Tuning a nanobody against a Rhodobacterales aldehyde-activating protein

The surface this nanobody covers on the aldehyde-activating protein from Rhodobacterales is a patch of strands rich in aromatic side chains, bordered by loops with many acidic residues and glycines. All structures and binding effects here come from calculation rather than experiment.

Target sequence: MITLTGACLCGAVTFTHAAPEKLVRCNCAACRRYGALWAHGPLDAIRIRADGPLIRYTRADLDGPEDGGLVFVSCATCGVTTHWEPATPQGDAPYMAVNGALGEPDVQAALPLRHFDGAESWTFTD

Starting nanobody: QVQLVESGGGLVQVGGSLRLSCVVSGSIGKSYGIGWYRQAPGKRREMVADIDWFGEIYYAGSVKGRFTISRDNAKKTSYLQMNNVKPEDTGVYYCRLFYKRVYWGQGTQVTVSS

The predicted pose of the binder on its target:
């Protein structure tokens, strides 16, 4: 069983993912700017601890009449993006993602890497 | 353009079975999330079962072992097979699609009677 732990640069925001299966590199406008390697999982497998202020960014480019956006969460002290979670007030979507690029290199190497074309086709390319 | 049409709701006896269907009309790609969420009177909407856009399946603990979610990608249809239903399963069941953004169906009523 692989556990993925990670932290922002200053350590104020940490996460543990108890059951990661893969890392995902997405090329959409948001993901490429954050430079993230997403480890998706169910909410009950992921724990976030924040001992400091956070920046929360709701995706304005997905603005619509329905609850459906994602909130990207970063440490307000050091600027590192640690995770995203669903933004919907009625959506208890069962999953979120942590930024696996913040994990230990040997754990990153042990997880399969998948590429997702979020910019155009919205499909895995591998 | 993208619309969700739920069907299969109705009255069912305790211990019985019911199958809900959600058909996606409109153009969507191969990778999409689709799931079932329910709202009982006086409660918040909650996840029942969901297949994410990676194909991973999630169940609420209260339905695990009794309900099965599936999808037919060719028909763009999700099914919720509800077995051994309990009074606590009563509520409006909503289909939720995640394809670039979230879409909700209008809901179908399920009522479990003694």
């Amino acid at each position: 069983m692989i556990t993925l732990t990670g932290a922002c640069l200053c350590g104020a925001v940490t996460f543990t993912h108890a059951a990661p299966e893969k890392l995902v590199r997405c090329n959409c406008a948001a993901c490429r700017r954050y430079g993230a390697l997403w480890a998706h999982g169910p909410l009950d497998a992921i724990r976030i601890r924040a001992d400091g202020p956070l920046i929360r960014y709701t995706r304005a480019d997905l603005d619509g009449p329905e609850d459906g956006g994602l909130v990207f969460v970063s440490c307000a002290t050091c600027g590192v993006t640690t995770h995203w979670e669903p933004a919907t007030p009625q959506g208890d979507a069962p999953y979120m993602a942590v930024n696996g690029a913040l994990g230990e290199p040997d754990v990153q190497a042990a997880l399969p890497l998948r590429h997702f074309d979020g910019a155009e086709s919205w499909t895995f390319t591998d | 353009q993208v619309q969700l049409v739920e069907s299969g709701g109705g009255l069912v006896q305790v211990g019985g079975s019911l199958r809900l269907s959600c058909v996606v009309s409109g153009s969507i790609g191969k990778s999409y999330g689709i799931g079932w969420y329910r709202q009982a009177p006086g409660k918040r909407r909650e996840m029942v079962a969901d297949i994410d856009w990676f194909g991973e399946i999630y169940y609420a603990g209260s339905v695990k072992g009794r309900f099965t979610i599936s999808r037919d990608n060719a028909k763009k249809t999700s099914y919720l097979q509800m077995n051994n239903v309990k009074p606590e399963d009563t509520g409006v069941y909503y289909c939720r699609l995640f394809y670039k953004r979230v879409y909700w169906g209008q809901g179908t009523q399920v009522t479990v009677s003694s």

Numbering runs sequentially along each chain, not by an antibody scheme. Every substitution is in the binder, and each variant is built on and compared with the best design so far, initially the starting nanobody.

The first variant is F54G+K100T. In CDR2, Phe54 lies against the target's Lys22, Val24, His40 and Phe124, while Lys100 in CDR3 rests on target Trp122. The pair is predicted to be severely damaging, and no reliable binding pose emerges. Glycine probably leaves the ring's site empty, though the threonine may share the blame.

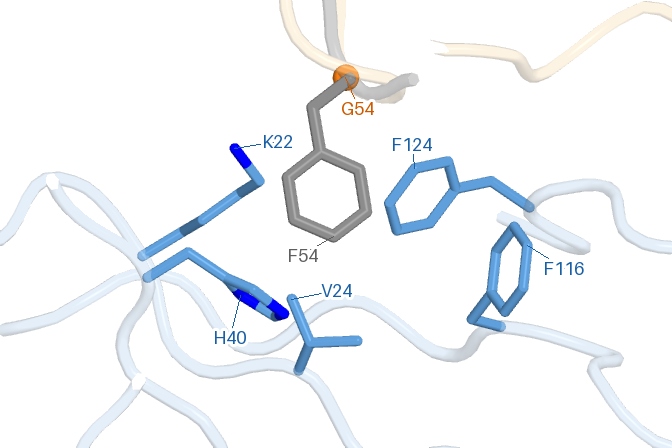
F54G, with the old side chain in gray, the new residue in orange, and target Lys22, Val24, His40 and Phe124 in blue. These views use one predicted model apiece and draw its polar contacts as dashes; the text follows the consensus of the predictions, so the two can differ.

F98Y+K100G changes two CDR3 residues that both touch target Trp122. This variant is predicted to bind more weakly, with an uncertain placement. Burying a new hydroxyl or removing lysine's long carbon chain could each loosen the packing around that tryptophan.

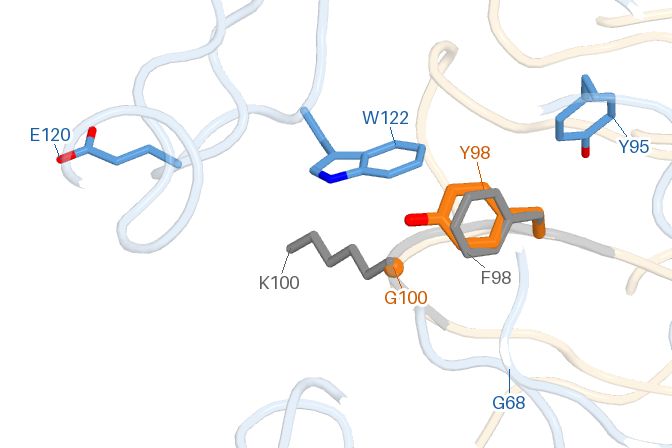
F98Y+K100G overlaid on the earlier pose, near target Tyr95, Glu120 and Trp122.

F54Y+Y58F adds a hydroxyl to the ring beside target Val24 and His40, and removes one from Tyr58, which contacts target Pro42, Pro94 and Tyr95. It is predicted to impair binding sharply. No dependable pose shows why, but at least one of these sites seems sensitive to a single hydroxyl.

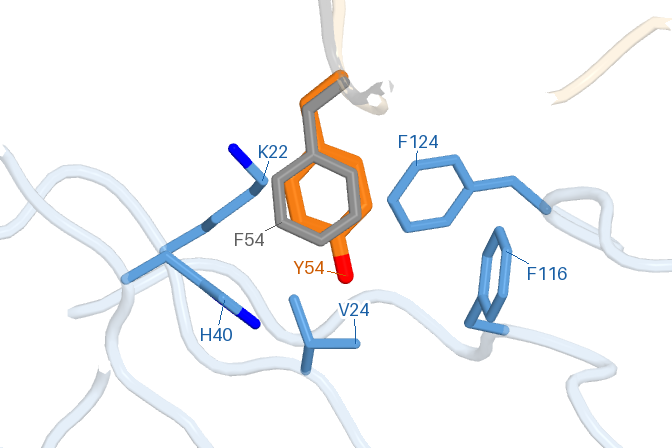
F54Y on the earlier pose, among target Lys22, Val24, His40 and Phe124.

S31I replaces a CDR1 serine that sits against target Phe116. Binding is predicted to be much weaker, and the complex is poorly defined. Isoleucine often suits aromatic neighbors, but here it may be too large or too nonpolar.

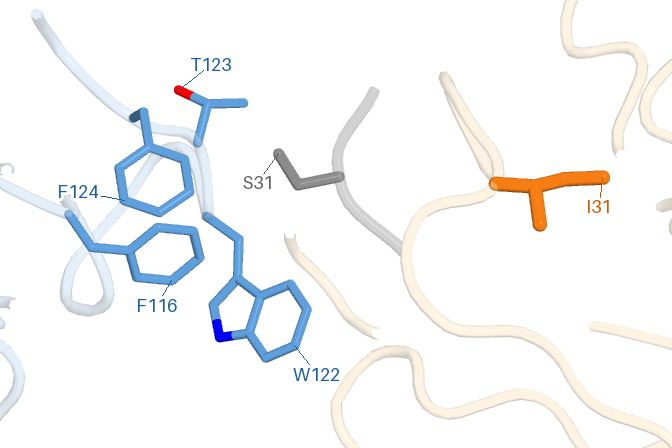
S31I on the earlier pose, beside target Phe116, Trp122 and Phe124.

D52E+F98W enlarges both Asp52, which touches target Tyr95, and Phe98, which touches target Trp122. The combination is predicted to be highly damaging. Although the resulting geometry is unclear, both substitutions keep their chemical class, so crowding is a plausible cause.

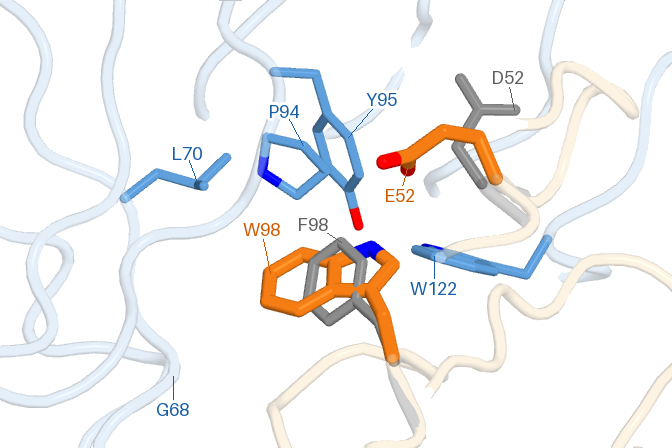
D52E+F98W on the earlier pose, with target Leu70, Tyr95 and Trp122.

S31Q+K100G alters the serine against target Phe116 and the lysine against target Trp122. The variant is predicted to bind far more weakly and has no settled pose. The drop exceeds that of F98Y+K100G, hinting that the long glutamine carries its own cost.

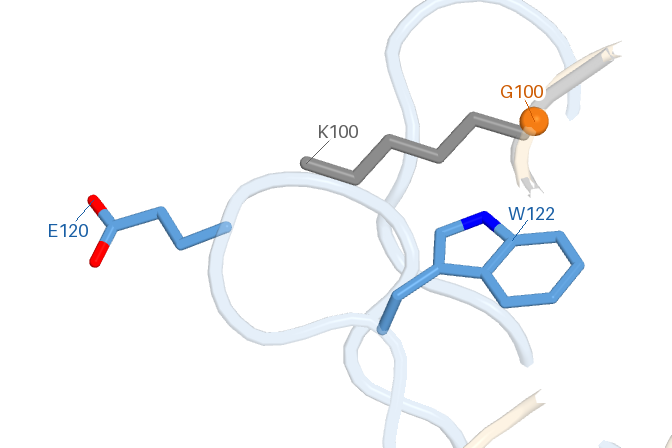
K100G on the earlier pose, next to target Glu120 and Trp122.

In Y99N+R101K, the original tyrosine leans on target Trp122 and the arginine forms a salt bridge with target Glu66. The pair is predicted to impair binding, leaving the new contacts uncertain. Lysine keeps the charge, so the missing ring or arginine's particular reach and shape may be what matters.

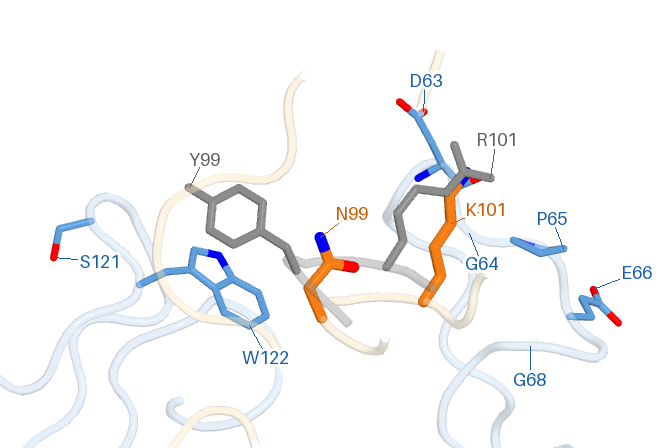
Y99N+R101K with target Asp63, Glu66 and Trp122.

Y58Q+Y99G exchanges two tyrosines, the first against target Pro42, Pro94 and Tyr95, the second against target Trp122. Predicted binding is greatly impaired, with no convincing pose. Losing broad, flat contacts in two loops at once is the likely reason.

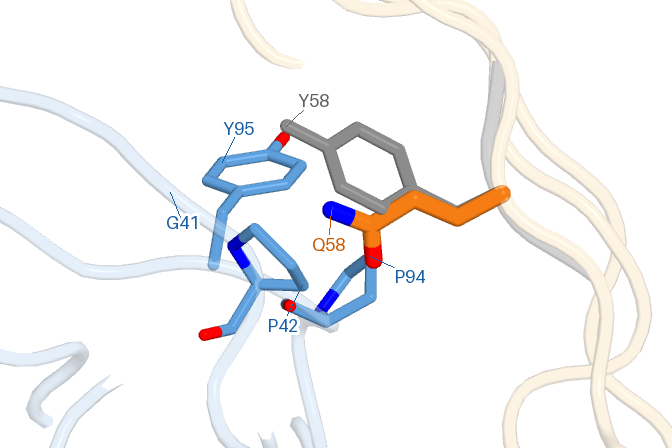
Y58Q on the earlier pose, near target Pro42, Pro94 and Tyr95.

D50S+Y58A shortens two CDR2 side chains that share a contact with target Pro94. This is predicted to be very damaging. The binder cannot be placed reliably, perhaps because too little remains to cover that proline and its neighbors.

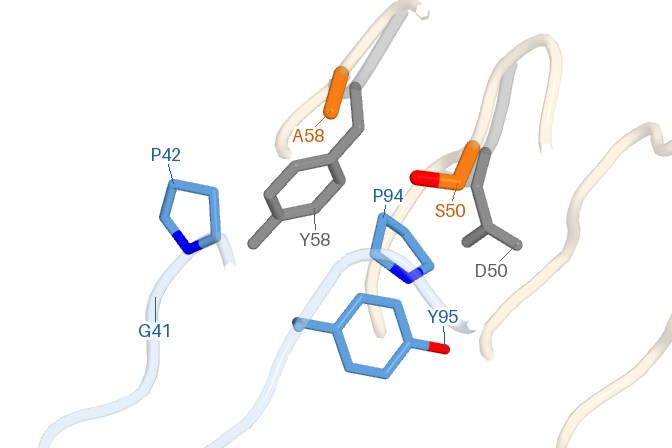
D50S+Y58A on the earlier pose, facing target Pro42, Pro94 and Tyr95.

K100P changes only the lysine lying on target Trp122. It is predicted to bind much more weakly, without a clear pose. Proline restricts the backbone and lacks an amide hydrogen, so it may distort CDR3 as well as give up the side-chain contact.

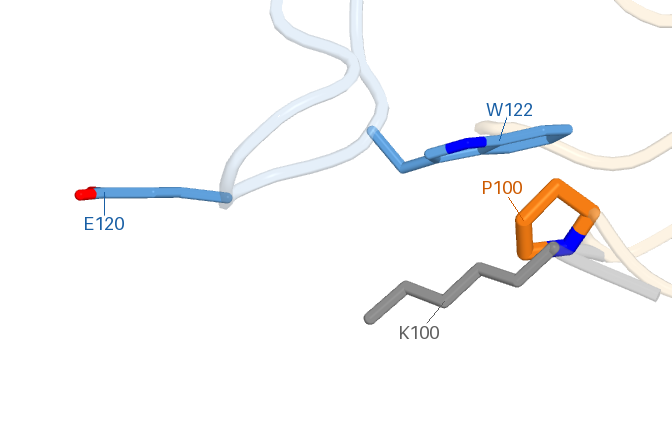
K100P on the earlier pose, beside target Glu120 and Trp122.

F54Q+K100V replaces the ring nestled by target Val24 and Phe124, along with the lysine on target Trp122. It is predicted to impair binding severely, and its contacts cannot be assigned. Glutamine is probably a poor stand-in for a nonpolar ring, and valine may lack the necessary reach.

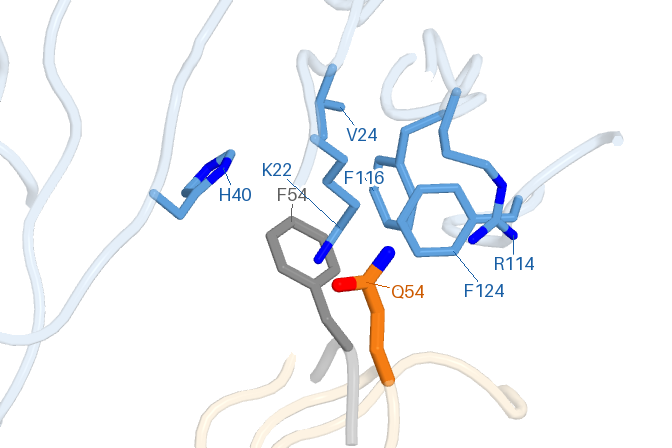
F54Q on the earlier pose, among target Lys22, Val24, His40 and Phe124.

Y99H puts histidine in place of the tyrosine touching target Trp122. The substitution is predicted to be damaging. The pose is uncertain, but a smaller, more polar ring presumably covers the tryptophan less well.

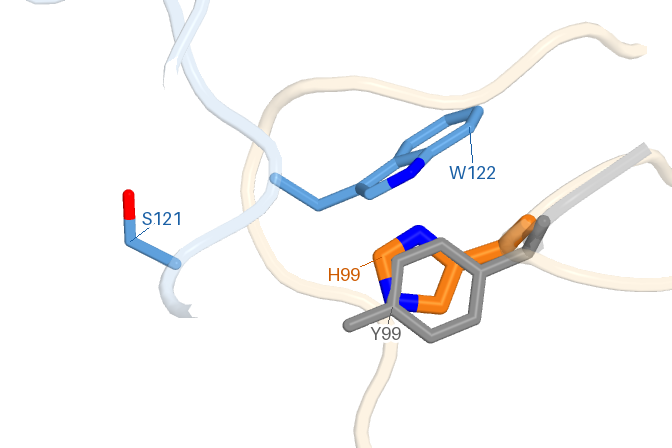
Y99H next to target Ser121 and Trp122.

S31T+R96T changes the serine on target Phe116 and a CDR3 arginine that only grazes target Ala93 and Tyr95. The variant is predicted to bind more tightly and becomes the best design so far. Thr31 just brushes target Phe116, Trp122 and Thr123, as Thr96 does target Pro94. The whole binder shifts, bringing its framework Tyr37 onto target Pro94 and its Arg45 into a salt bridge with target Asp92. Meanwhile binder Met47 leaves target Pro94, and binder Tyr58 leaves target Pro94 and Tyr95. The gain may come from this reseating, since the threonines' own contacts explain little.

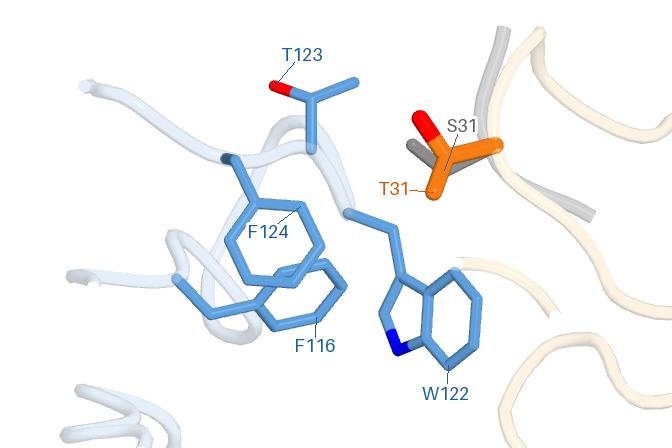
S31T with target Phe116, Trp122, Thr123 and Phe124.

On that background, G33I+Y58W replaces a CDR1 glycine in marginal contact with target Tyr95 and the tyrosine that now hydrogen-bonds to target Glu21. The pair is predicted to be strongly damaging, with no trustworthy pose. Either side chain could be too bulky, and tryptophan also lacks tyrosine's hydroxyl.

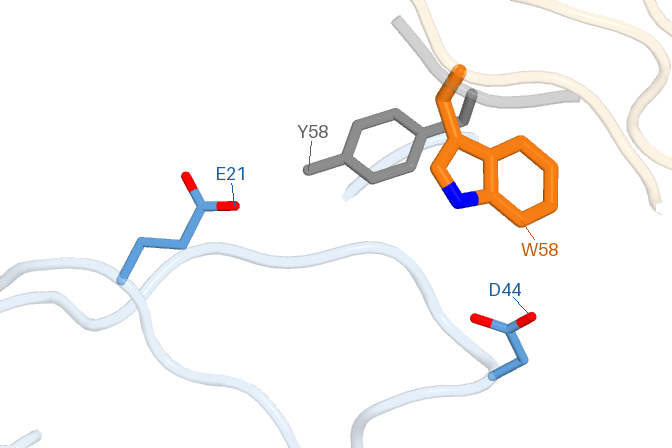
Y58W on the earlier pose, near target Glu21 and Asp44.

G33A+K100R changes the same glycine near target Tyr95, plus the lysine on target Trp122. It is predicted to improve binding greatly, and both substitutions are carried forward. Ala33 now presses against target Tyr95, while Arg100 keeps the tryptophan contact and adds a hydrogen bond to the backbone of target Glu120. Binder Trp53 also reaches target Val24, and binder Thr96 settles against target Pro94 and Tyr95. A methyl group seems to fill a small gap while the guanidinium anchors the loop, but their contributions cannot be separated.

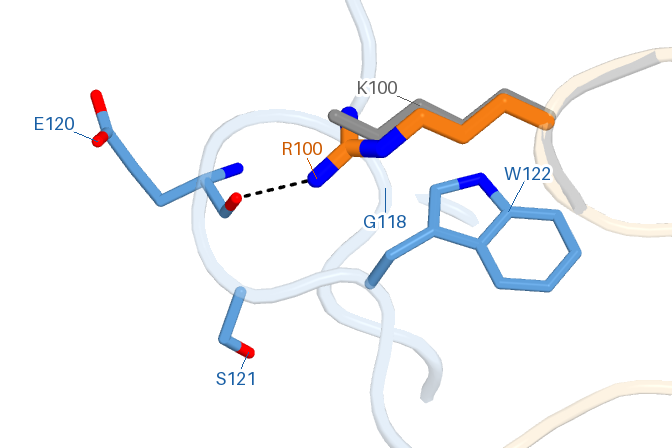
K100R with target Glu120, Ser121 and Trp122.

Y58W+R100G replaces the tyrosine contacting target Glu21 and Pro42 and the arginine contacting target Glu120 and Trp122. This variant is predicted to bind far more weakly, and its placement is unresolved. Glycine cannot reproduce arginine's side-chain interactions, and a second loss involving Y58W casts suspicion on that substitution without isolating it.

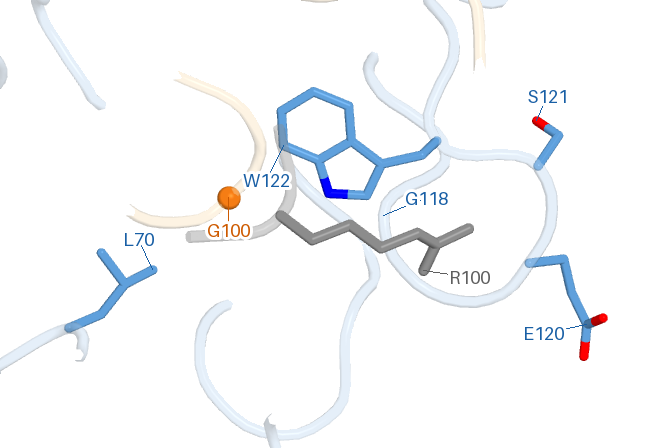
R100G on the earlier pose, near target Glu120, Ser121 and Trp122.

T96R restores the original arginine where threonine rests against target Pro94 and Tyr95. The reversal is predicted to be advantageous and is kept. Arg96 hydrogen-bonds to target Tyr95, and the pose moves again: binder Thr31 meets target Phe116, and binder Met47 and Asp50 meet target Pro94. In exchange, the binder's Ala33, Tyr37 and Arg45 lose their packing against target Tyr95, Pro94 and Asp92, respectively. The new bond and seating apparently outweigh those losses. This suggests that S31T drove the gain from S31T+R96T, although the background has since changed.

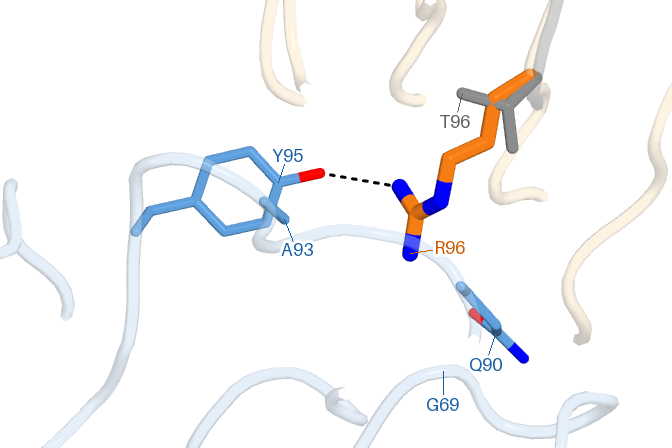
T96R, with the old binder overlaid on the new pose, near target Gln90, Ala93 and Tyr95.

That variant is the best overall. It differs from the start by S31T+G33A+K100R and is predicted to bind much more tightly, with a confidently modelled interface.

Final nanobody: QVQLVESGGGLVQVGGSLRLSCVVSGSIGKTYAIGWYRQAPGKRREMVADIDWFGEIYYAGSVKGRFTISRDNAKKTSYLQMNNVKPEDTGVYYCRLFYRRVYWGQGTQVTVSS

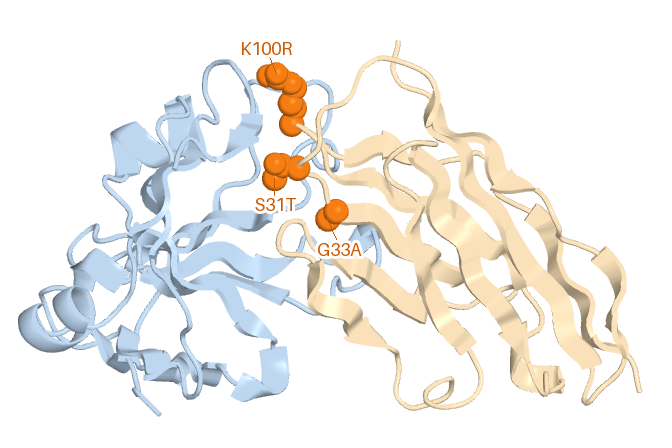
The final complex, with the target in pale blue, the binder in pale orange and the side chains that differ from the start as orange spheres.

The predictions favor a binder that keeps its aromatic contacts: Trp53 on target Trp84 and Tyr95, Phe54 among target Lys22, Val24, His40 and Phe124, Tyr58 on target Pro42, Pro94 and Tyr95, and Phe98 and Tyr99 around target Trp122. Next to these, they favor small CDR1 side chains, threonine at binder position 31 and alanine at 33, and long hydrogen-bond donors in CDR3, with Arg96 reaching target Tyr95 and Arg100 reaching the backbone of target Glu120. Binder Arg101 supplies a positive partner for the acidic loop, pairing with target Asp67 in the final model.

The predictions argue most directly against isoleucine at binder position 31, histidine at 99 and proline at 100. Paired substitutions, where blame is less certain, also discourage bulk at 33, short side chains at 100, and replacing the binder's Asp50, Asp52, Phe54, Tyr58 or Phe98, even where the replacement is chemically similar.